Biochemist: The site on this type VI secretion protein from Erwiniaceae is mostly helical, with hydrophobic side chains lying among acidic and basic ones. How does a binder cover the greasy parts while accommodating the charges beside them?

The target sequence is: MKKPFLLFALGISHAALAISPPATDAYTQPQIFSNWLLNRCAGKVSSDKAFTDDAFKSASVWLEASHLPVDAFSEGDRLIDDYLKMDLTGSIAGNFRMLKCTLLSQSQDAKTVYRKYSASHEPD

The starting minibinder, 85 residues long, is: MISVEKYLEILDEAIEEIKASGGKNIADIAVRVAKKHLPDASHQRIKNVAEKIIFQVYDENGLGEISNEKYEKLAEEYLEKYEKQ

Computed backbone of the complex, before any changes:
Amino acid sequence: MKKPFLLFALGISHAALAISPPATDAYTQPQIFSNWLLNRCAGKVSSDKAFTDDAFKSASVWLEASHLPVDAFSEGDRLIDDYLKMDLTGSIAGNFRMLKCTLLSQSQDAKTVYRKYSASHEPD
Amino acid sequence: MISVEKYLEILDEAIEEIKASGGKNIADIAVRVAKKHLPDASHQRIKNVAEKIIFQVYDENGLGEISNEKYEKLAEEYLEKYEKQ
């Protein structure tokens, strides 16, 4: 009797027809904040409206996935603006605005903002 | 947590309605649209969704303030209004 093959084939058929993106809640809360910073910053540096709209909408998804109070994101916006004002031309030629975004999203400054607002929420 | 699709549905409808109002009644619209799409959700969940939409609209239009009490208070005030009806 090959009844197990029929059940297995049905399960495989469903899985083979779909590719699912990872859920945003599969990411850690620090990663979610970092991803918000990256998408928000990227939208600010672009002059292409379609890209900016996509980046800001992507950031909105990470904002919803976050457990941080919105203060963290207000401070995150100020941190983004500070990074975008920095002059990196002295060491590396070019504007490097996207480099500033990735540097920010992985920075100790971003981690400090995260820890400031996550510590007030952490249970004992 | 709500699904990405549901959140984006709420966000897109709220932003469209806020634009149609000339940028007025941001908190009122955000709360009403969130409650409309989440009729069975808890008070806290609807408030959280609305607060994030209010923050985002203010932030994108250069109206962002550093005080989180503003956004949460607005969401709470309008949500309580709709719950009393």
């Amino acid at each position: 009797m090959k009844k197990p093959f029929l059940l297995f084939a049905l399960g495989i058929s469903h899985a083979a027809l779909a590719i699912s993106p990872p859920a945003t809640d599969a990411y850690t809360q620090p990663q979610i904040f970092s991803n918000w910073l990256l998408n928000r910053c990227a939208g600010k540096v672009s002059s292409d409206k379609a890209f900016t709209d996509d980046a800001f909408k992507s950031a909105s998804v990470w904002l919803e996935a976050s457990h941080l109070p919105v203060d963290a994101f207000s401070e995150g916006d100020r941190l983004i603006d500070d990074y975008l004002k920095m002059d990196l031309t002295g060491s590396i030629a070019g504007n490097f605005r996207m480099l500033k975004c990735t540097l920010l999203s992985q920075s100790q400054d971003a981690k400090t903002v995260y820890r400031k607002y996550s510590a007030s929420h952490e249970p004992d | 947590m709500i699904s990405v699709e549901k959140y984006l549905e709420i966000l897109d409808e709220a932003i469209e309605e806020i634009k149609a109002s000339g940028g007025k009644n941001i908190a009122d619209i955000a709360v009403r649209v969130a409650k409309k799409h989440l009729p069975d959700a808890s008070h806290q969940r609807i408030k959280n969704v609305a607060e994030k939409i209010i923050f985002q609209v203010y932030d994108e239009n250069g109206l962002g303030e550093i005080s989180n009490e503003k956004y949460e208070k607005l969401a709470e005030e309008y949500l309580e209004k709709y719950e009393k009806q």

Structural biologist: The structures are computed, and every effect on binding comes from calculation rather than experiment. The binder meets the target through helices 1, 3 and 4. Each variant carries a mutation in the binder and is compared with the working design, the best one so far.

Biochemist: How does V31A look for binding?

Structural biologist: Unremarkable, with predicted binding about unchanged. Neither valine nor the smaller alanine has a steady target contact at this helix 2 position. Elsewhere, binder Y7 gains contacts with target S60 and V61, and binder Q56 hydrogen-bonds to the backbone of target F56, without evident benefit. V31 stays.

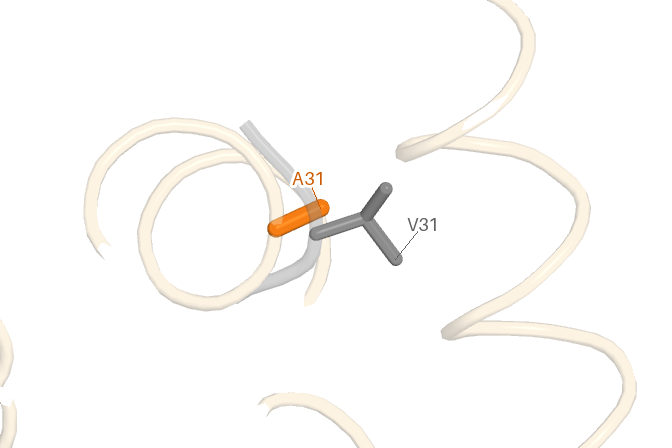
V31A, with no target residue near enough to draw; close-ups show the old side chain in gray, the new one in orange and target residues in blue. Throughout, dashed lines are the polar contacts of just the one model drawn; some don't hold up in repeat predictions, and the text doesn't count them.

Biochemist: Is the K52I variant a poorer binder than the working design?

Structural biologist: Yes, it is predicted to be poorer. K52, in helix 3, hydrogen-bonds to the target backbone at L63, E64 and S66 and rests against L63. Isoleucine's side chain cannot donate those bonds, a plausible cause, although the variant has no reliable bound structure. K52 stays.

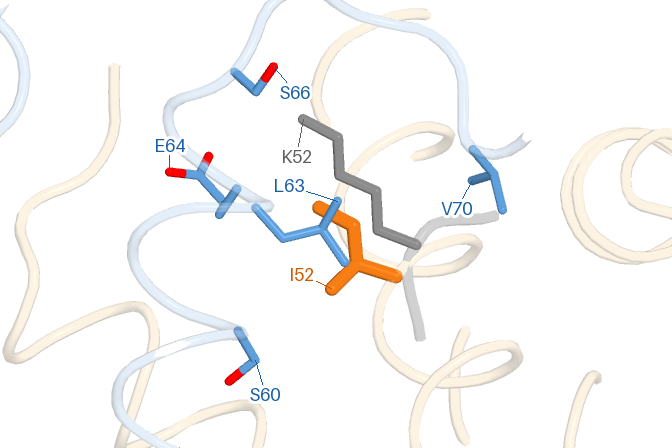
K52I, with target S60, L63, E64, S66 and V70.

Biochemist: Is binding preserved, improved or reduced following F55Q?

Structural biologist: Reduced, by prediction, so F55 is retained. Its ring extends from helix 3 onto target L63, V70, F73 and S74. The glutamine variant cannot be placed with confidence, but a polar amide probably suits this largely hydrophobic patch poorly.

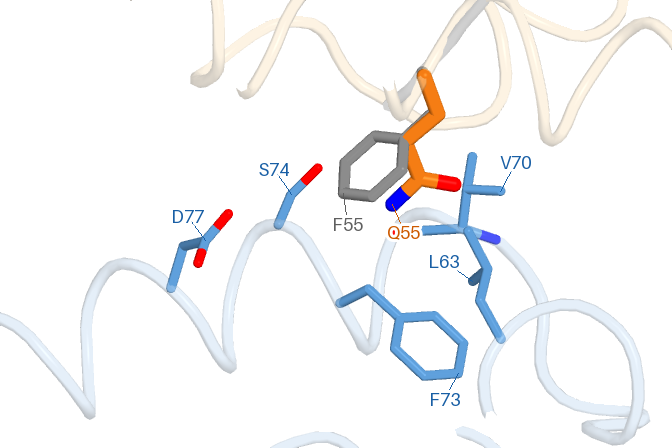
F55Q laid onto the earlier design's pose, with target L63, V70, F73, S74 and D77.

Biochemist: Should F55Y go into the affinity-maturation round?

Structural biologist: No, it is predicted to undermine binding severely. Tyrosine keeps the ring but adds a hydroxyl, which may crowd the same patch or lose its water without finding a partner. The binding mode is too uncertain to tell.

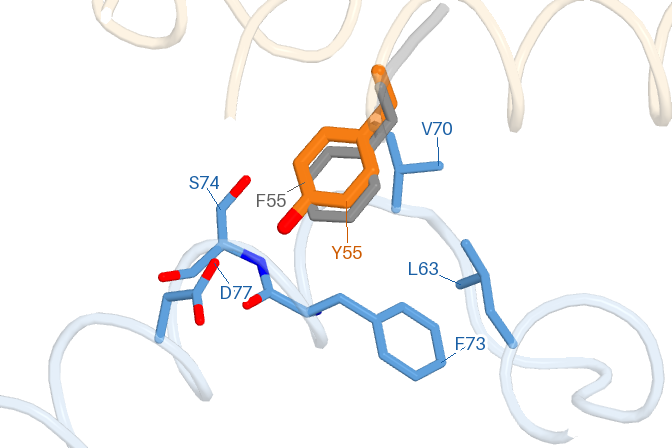
F55Y, with target L63, V70, F73, S74 and D77.

Biochemist: Is F55L expected to keep, gain or lose binding?

Structural biologist: It is expected to lose a great deal, and is set aside. Leucine is hydrophobic but smaller and branched. Its contacts are unresolved; my inference is that the surface around target L63 and F73 needs phenylalanine's broad, flat shape too.

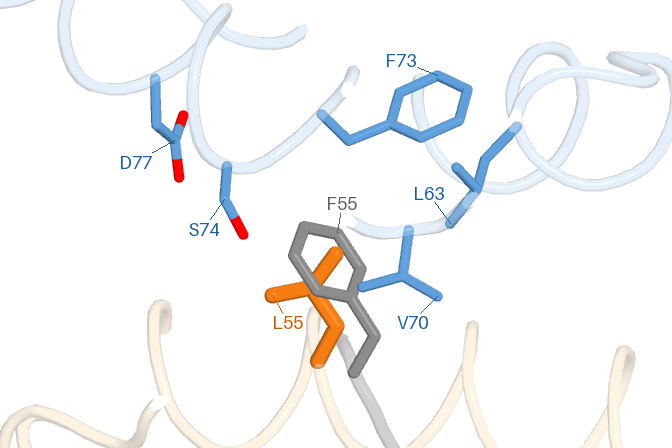
F55L, with target L63, V70, F73, S74 and D77.

Biochemist: Would ordering D12L give me a better binder than I have now?

Structural biologist: No, the prediction is a worse one. D12, in helix 1, forms a salt bridge with target K57. No dependable complex emerges for the variant, but neutral leucine cannot pair with that charge, which may explain the loss. D12 stays.

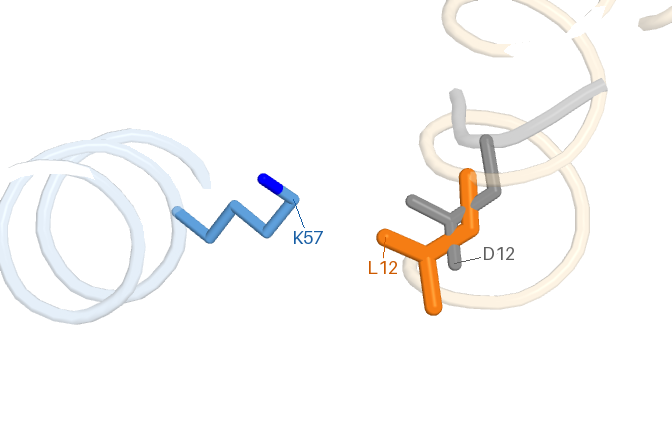
D12L, with target K57.

Biochemist: How does N68Y look?

Structural biologist: Poor; modelled binding deteriorates, so N68 remains. This helix 4 asparagine lies against target V70 and D71 and hydrogen-bonds to D71. Tyrosine's placement is uncertain, but it may be too bulky for that close polar fit.

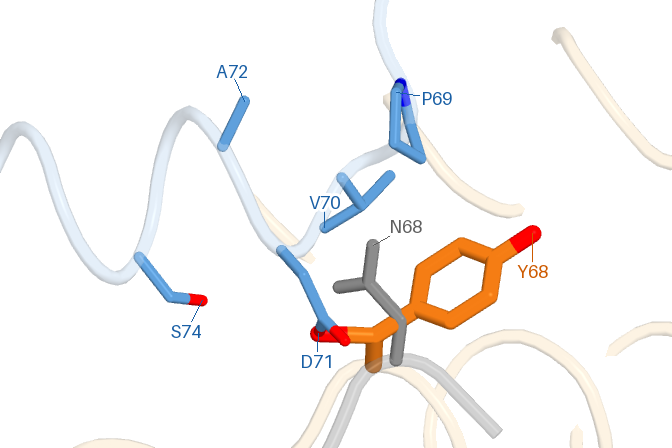
N68Y, with target P69, V70, D71, A72 and S74.

Biochemist: Is M1W a poorer binder than the working design?

Structural biologist: Yes, it is computed to be poorer, and is dropped. M1, in the binder's N-terminal loop, has no steady target contact, and the tryptophan variant has no trustworthy bound arrangement. The contacts do not explain this result.

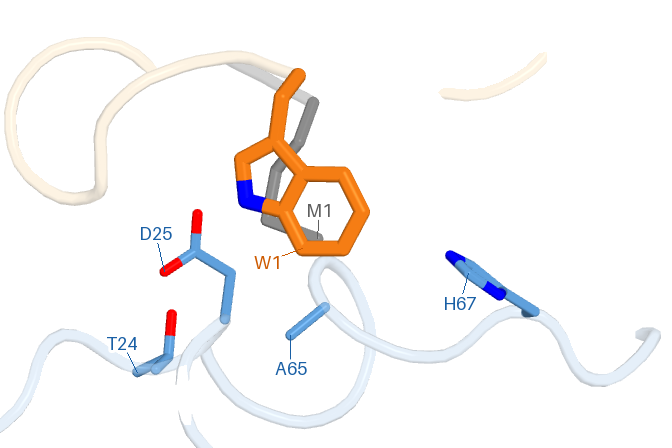
M1W, with target T24, D25, A65 and H67.

Biochemist: Does F55M preserve, improve or reduce binding?

Structural biologist: It sharply reduces predicted binding. The new contacts cannot be assigned, but flexible methionine probably cannot cover target L63, V70 and F73 as a rigid ring does. F55 stays, having outperformed polar, aromatic and aliphatic replacements.

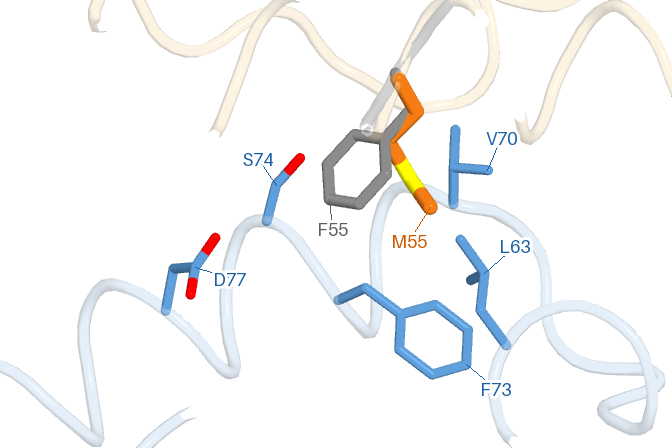
F55M laid onto the earlier design's pose, with target L63, V70, F73, S74 and D77.

Biochemist: Does N68I belong in the affinity-maturation round?

Structural biologist: No, it is predicted to weaken binding. Isoleucine might suit target V70, but its side chain cannot replace asparagine's hydrogen bond to target D71. Without a reliable complex, that explanation is tentative.

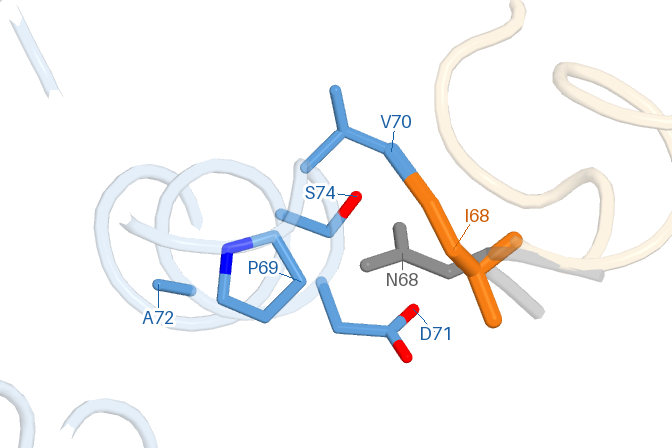
N68I, with target P69, V70, D71, A72 and S74.

Biochemist: Should I expect N68K to keep, gain or lose binding?

Structural biologist: Expect it to lose binding. Lysine could in principle pair with target D71, but the model settles on no convincing arrangement. Together with tyrosine and isoleucine, this suggests a preference for a compact polar side chain, and N68 is kept.

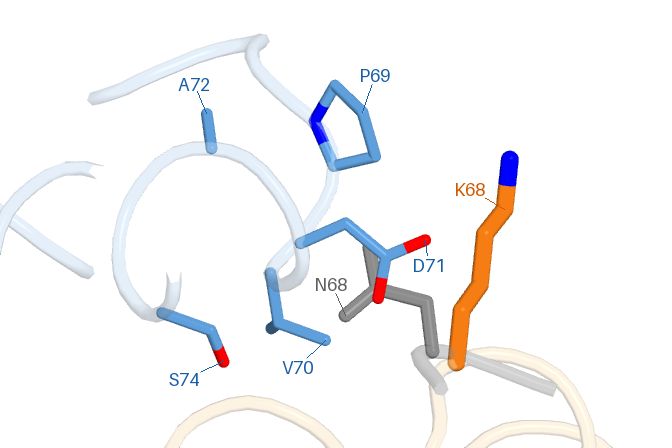
N68K, with target P69, V70, D71, A72 and S74.

Biochemist: Would ordering M1K get me a better binder?

Structural biologist: No, an equivalent one, by prediction. Where methionine has no steady contact, lysine only grazes target D25, probably too lightly for the opposite charges to matter. The working design is still the starting sequence.

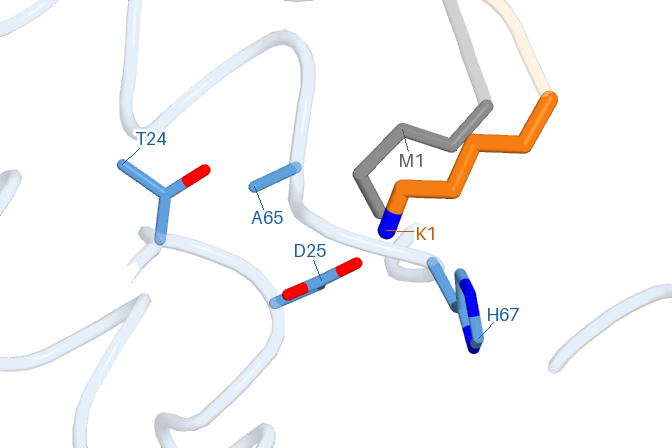
M1K, with target T24, D25, A65 and H67.

Biochemist: How does Y71I look for binding?

Structural biologist: Promising: predicted binding improves, and this becomes the working design. Tyrosine in helix 4 leans on target V70, whereas isoleucine just brushes it. Nearby, binder N68 gains contact with target P69 and a hydrogen bond to the V70 backbone. Binder E51 loses its contact with V70, and binder Q56 its hydrogen bond to target S60. The smaller side chain may let helix 4 settle more favorably.

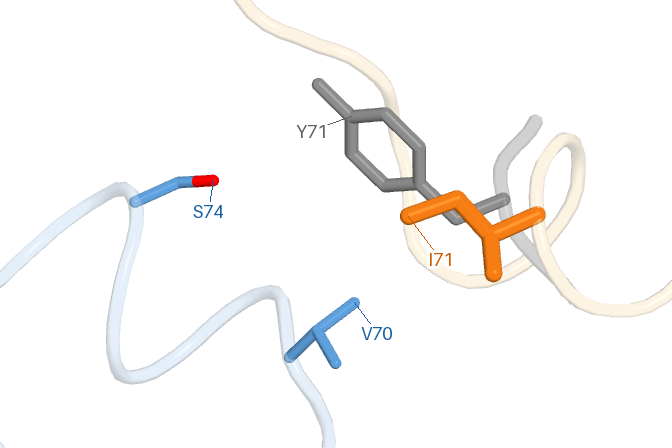
Y71I, with target V70 and S74.

Biochemist: Is K70L a poorer binder than this working design?

Structural biologist: Yes, it is modelled as poorer, so K70 stays. Neither side chain steadily touches the target from this helix 4 position. Despite some gains elsewhere, binder N68 loses its new contacts with target P69 and the V70 backbone, and binder F55 loses target L63. The effect is presumably indirect.

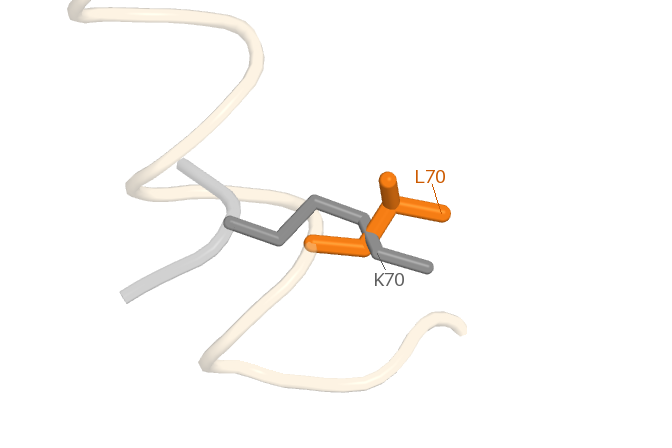
K70L, with no target residue near enough to draw.

Biochemist: Is binding preserved, improved or reduced following N48S?

Structural biologist: Improved, in the prediction, so it joins Y71I in the working design. Neither asparagine nor serine holds a target contact here in helix 3. However, binder R45 gains a salt bridge with target E64, and binder Q56 a hydrogen bond to the backbone of target F56. Perhaps serine leaves room for R45, about a helical turn away.

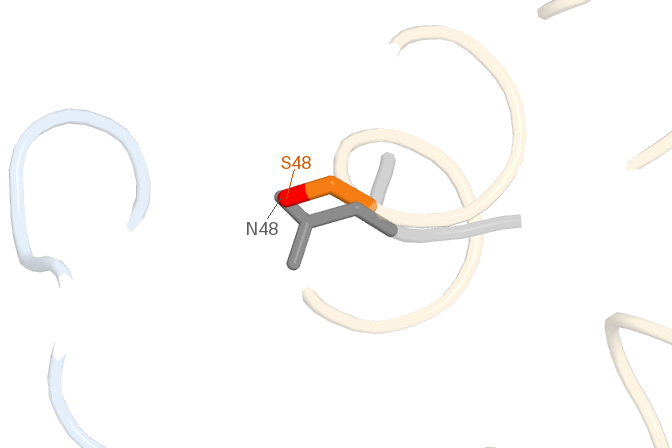
N48S, with no target residue near enough to draw.

Biochemist: Should D59S go into the affinity-maturation round?

Structural biologist: No, computed binding falls steeply. D59, in helix 3, makes a salt bridge and a backbone hydrogen bond to target R40, though it sits near the like charge of target D77. Serine only hydrogen-bonds to R40. Binder I2 and K52 gain contacts with target E64, while binder F55, Q56 and E65 lose some of theirs. Serine may be too small to offer anything in exchange for the salt bridge.

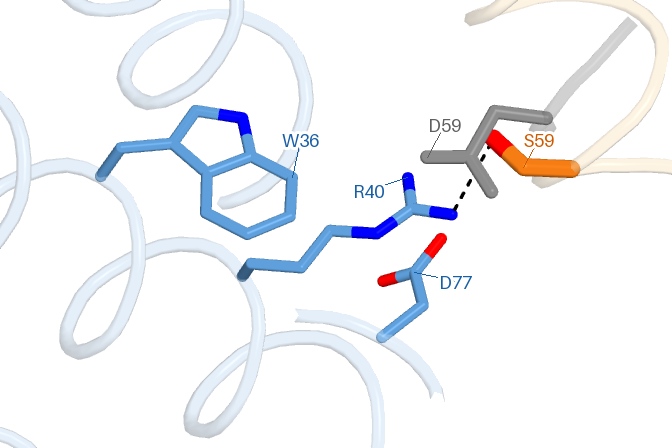
D59S, with target W36, R40 and D77.

Biochemist: Is D59M expected to keep, gain or lose binding?

Structural biologist: It is expected to gain a great deal, and enters the working design. Methionine gives up the salt bridge and instead lies against target W36, R40 and D77, while binder Y7 gains a hydrogen bond to target S60. Serine also removes the repulsion from D77, so that relief alone seems insufficient. The likelier advantage is a long, neutral side chain that covers tryptophan and the carbon portions of the charged residues.

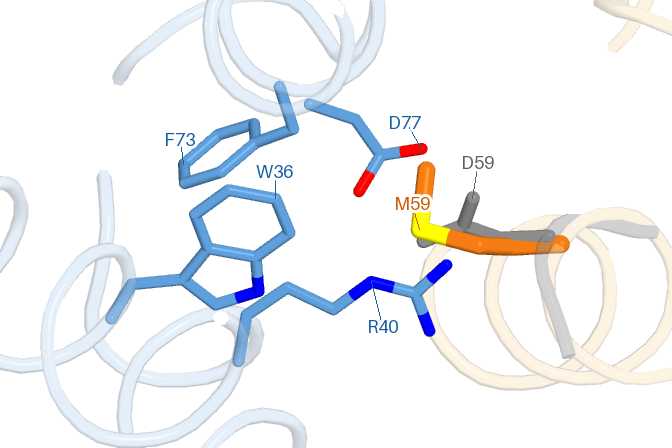
D59M, with target W36, R40, F73 and D77.

Biochemist: Would ordering E72R give me a better binder than I have now?

Structural biologist: No, it is predicted to be far worse, so E72 stays. This helix 4 glutamate has no steady target contact, whereas arginine forms a salt bridge with target D71. Binder K52, F55 and N68 also gain contacts, but binder Y7 loses its hydrogen bond to target S60 and its contact with V61, and binder R45 loses its bridge to target E64. The new pair may shift the binder at the expense of the other side of the interface.

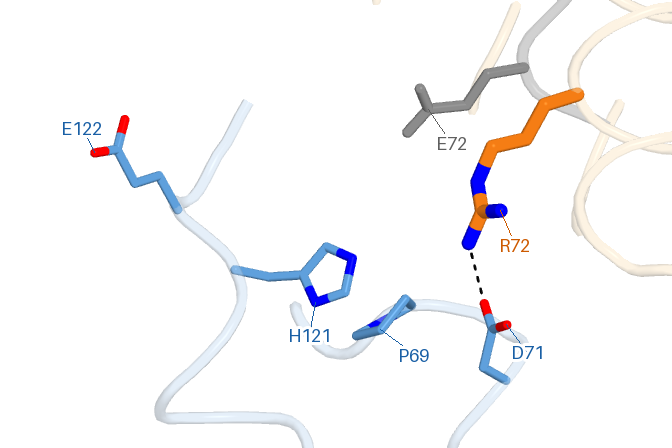
E72R, with target P69, D71, H121 and E122.

Biochemist: Which design comes out best overall?

Structural biologist: The one carrying N48S, D59M and Y71I. It is predicted to bind far better than the start, and its interface is modelled with confidence.

Its sequence is: MISVEKYLEILDEAIEEIKASGGKNIADIAVRVAKKHLPDASHQRIKSVAEKIIFQVYMENGLGEISNEKIEKLAEEYLEKYEKQ

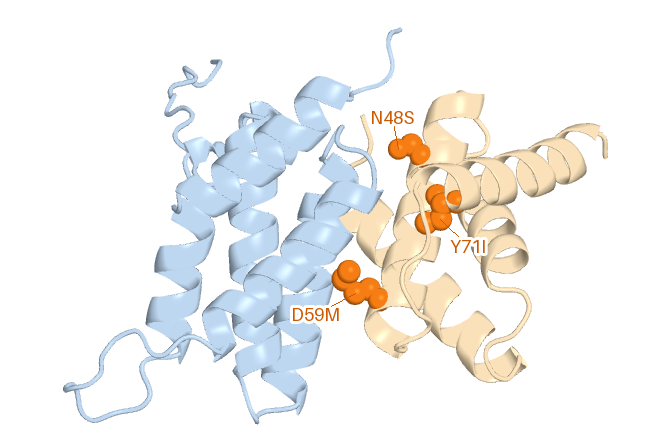
The whole final complex, with the target pale blue, the binder pale orange and the side chains that differ from the start as orange spheres.

Biochemist: So what does this target want from a binder?

Structural biologist: The predictions favor a helix 3 that offers phenylalanine at 55 to target L63, V70 and F73, lysine at 52 to the target backbone at L63 and S66, and long, neutral methionine at 59 to target W36, R40 and D77. On the flanks, they favor an acid at binder position 12 facing target K57, and compact, polar asparagine at 68 beside target P69, V70 and D71. The smaller serine at binder position 48 and isoleucine at 71 seem to help through their neighbors.

On the binder, they argue against replacing F55, even conservatively, putting hydrophobic residues at 12, 52 or 70, enlarging 68, or using serine at 59, tryptophan at 1 or arginine at 72. A nearby target charge does not always call for its opposite: in these models, a salt bridge is worth having only when it suits the fit of the whole interface.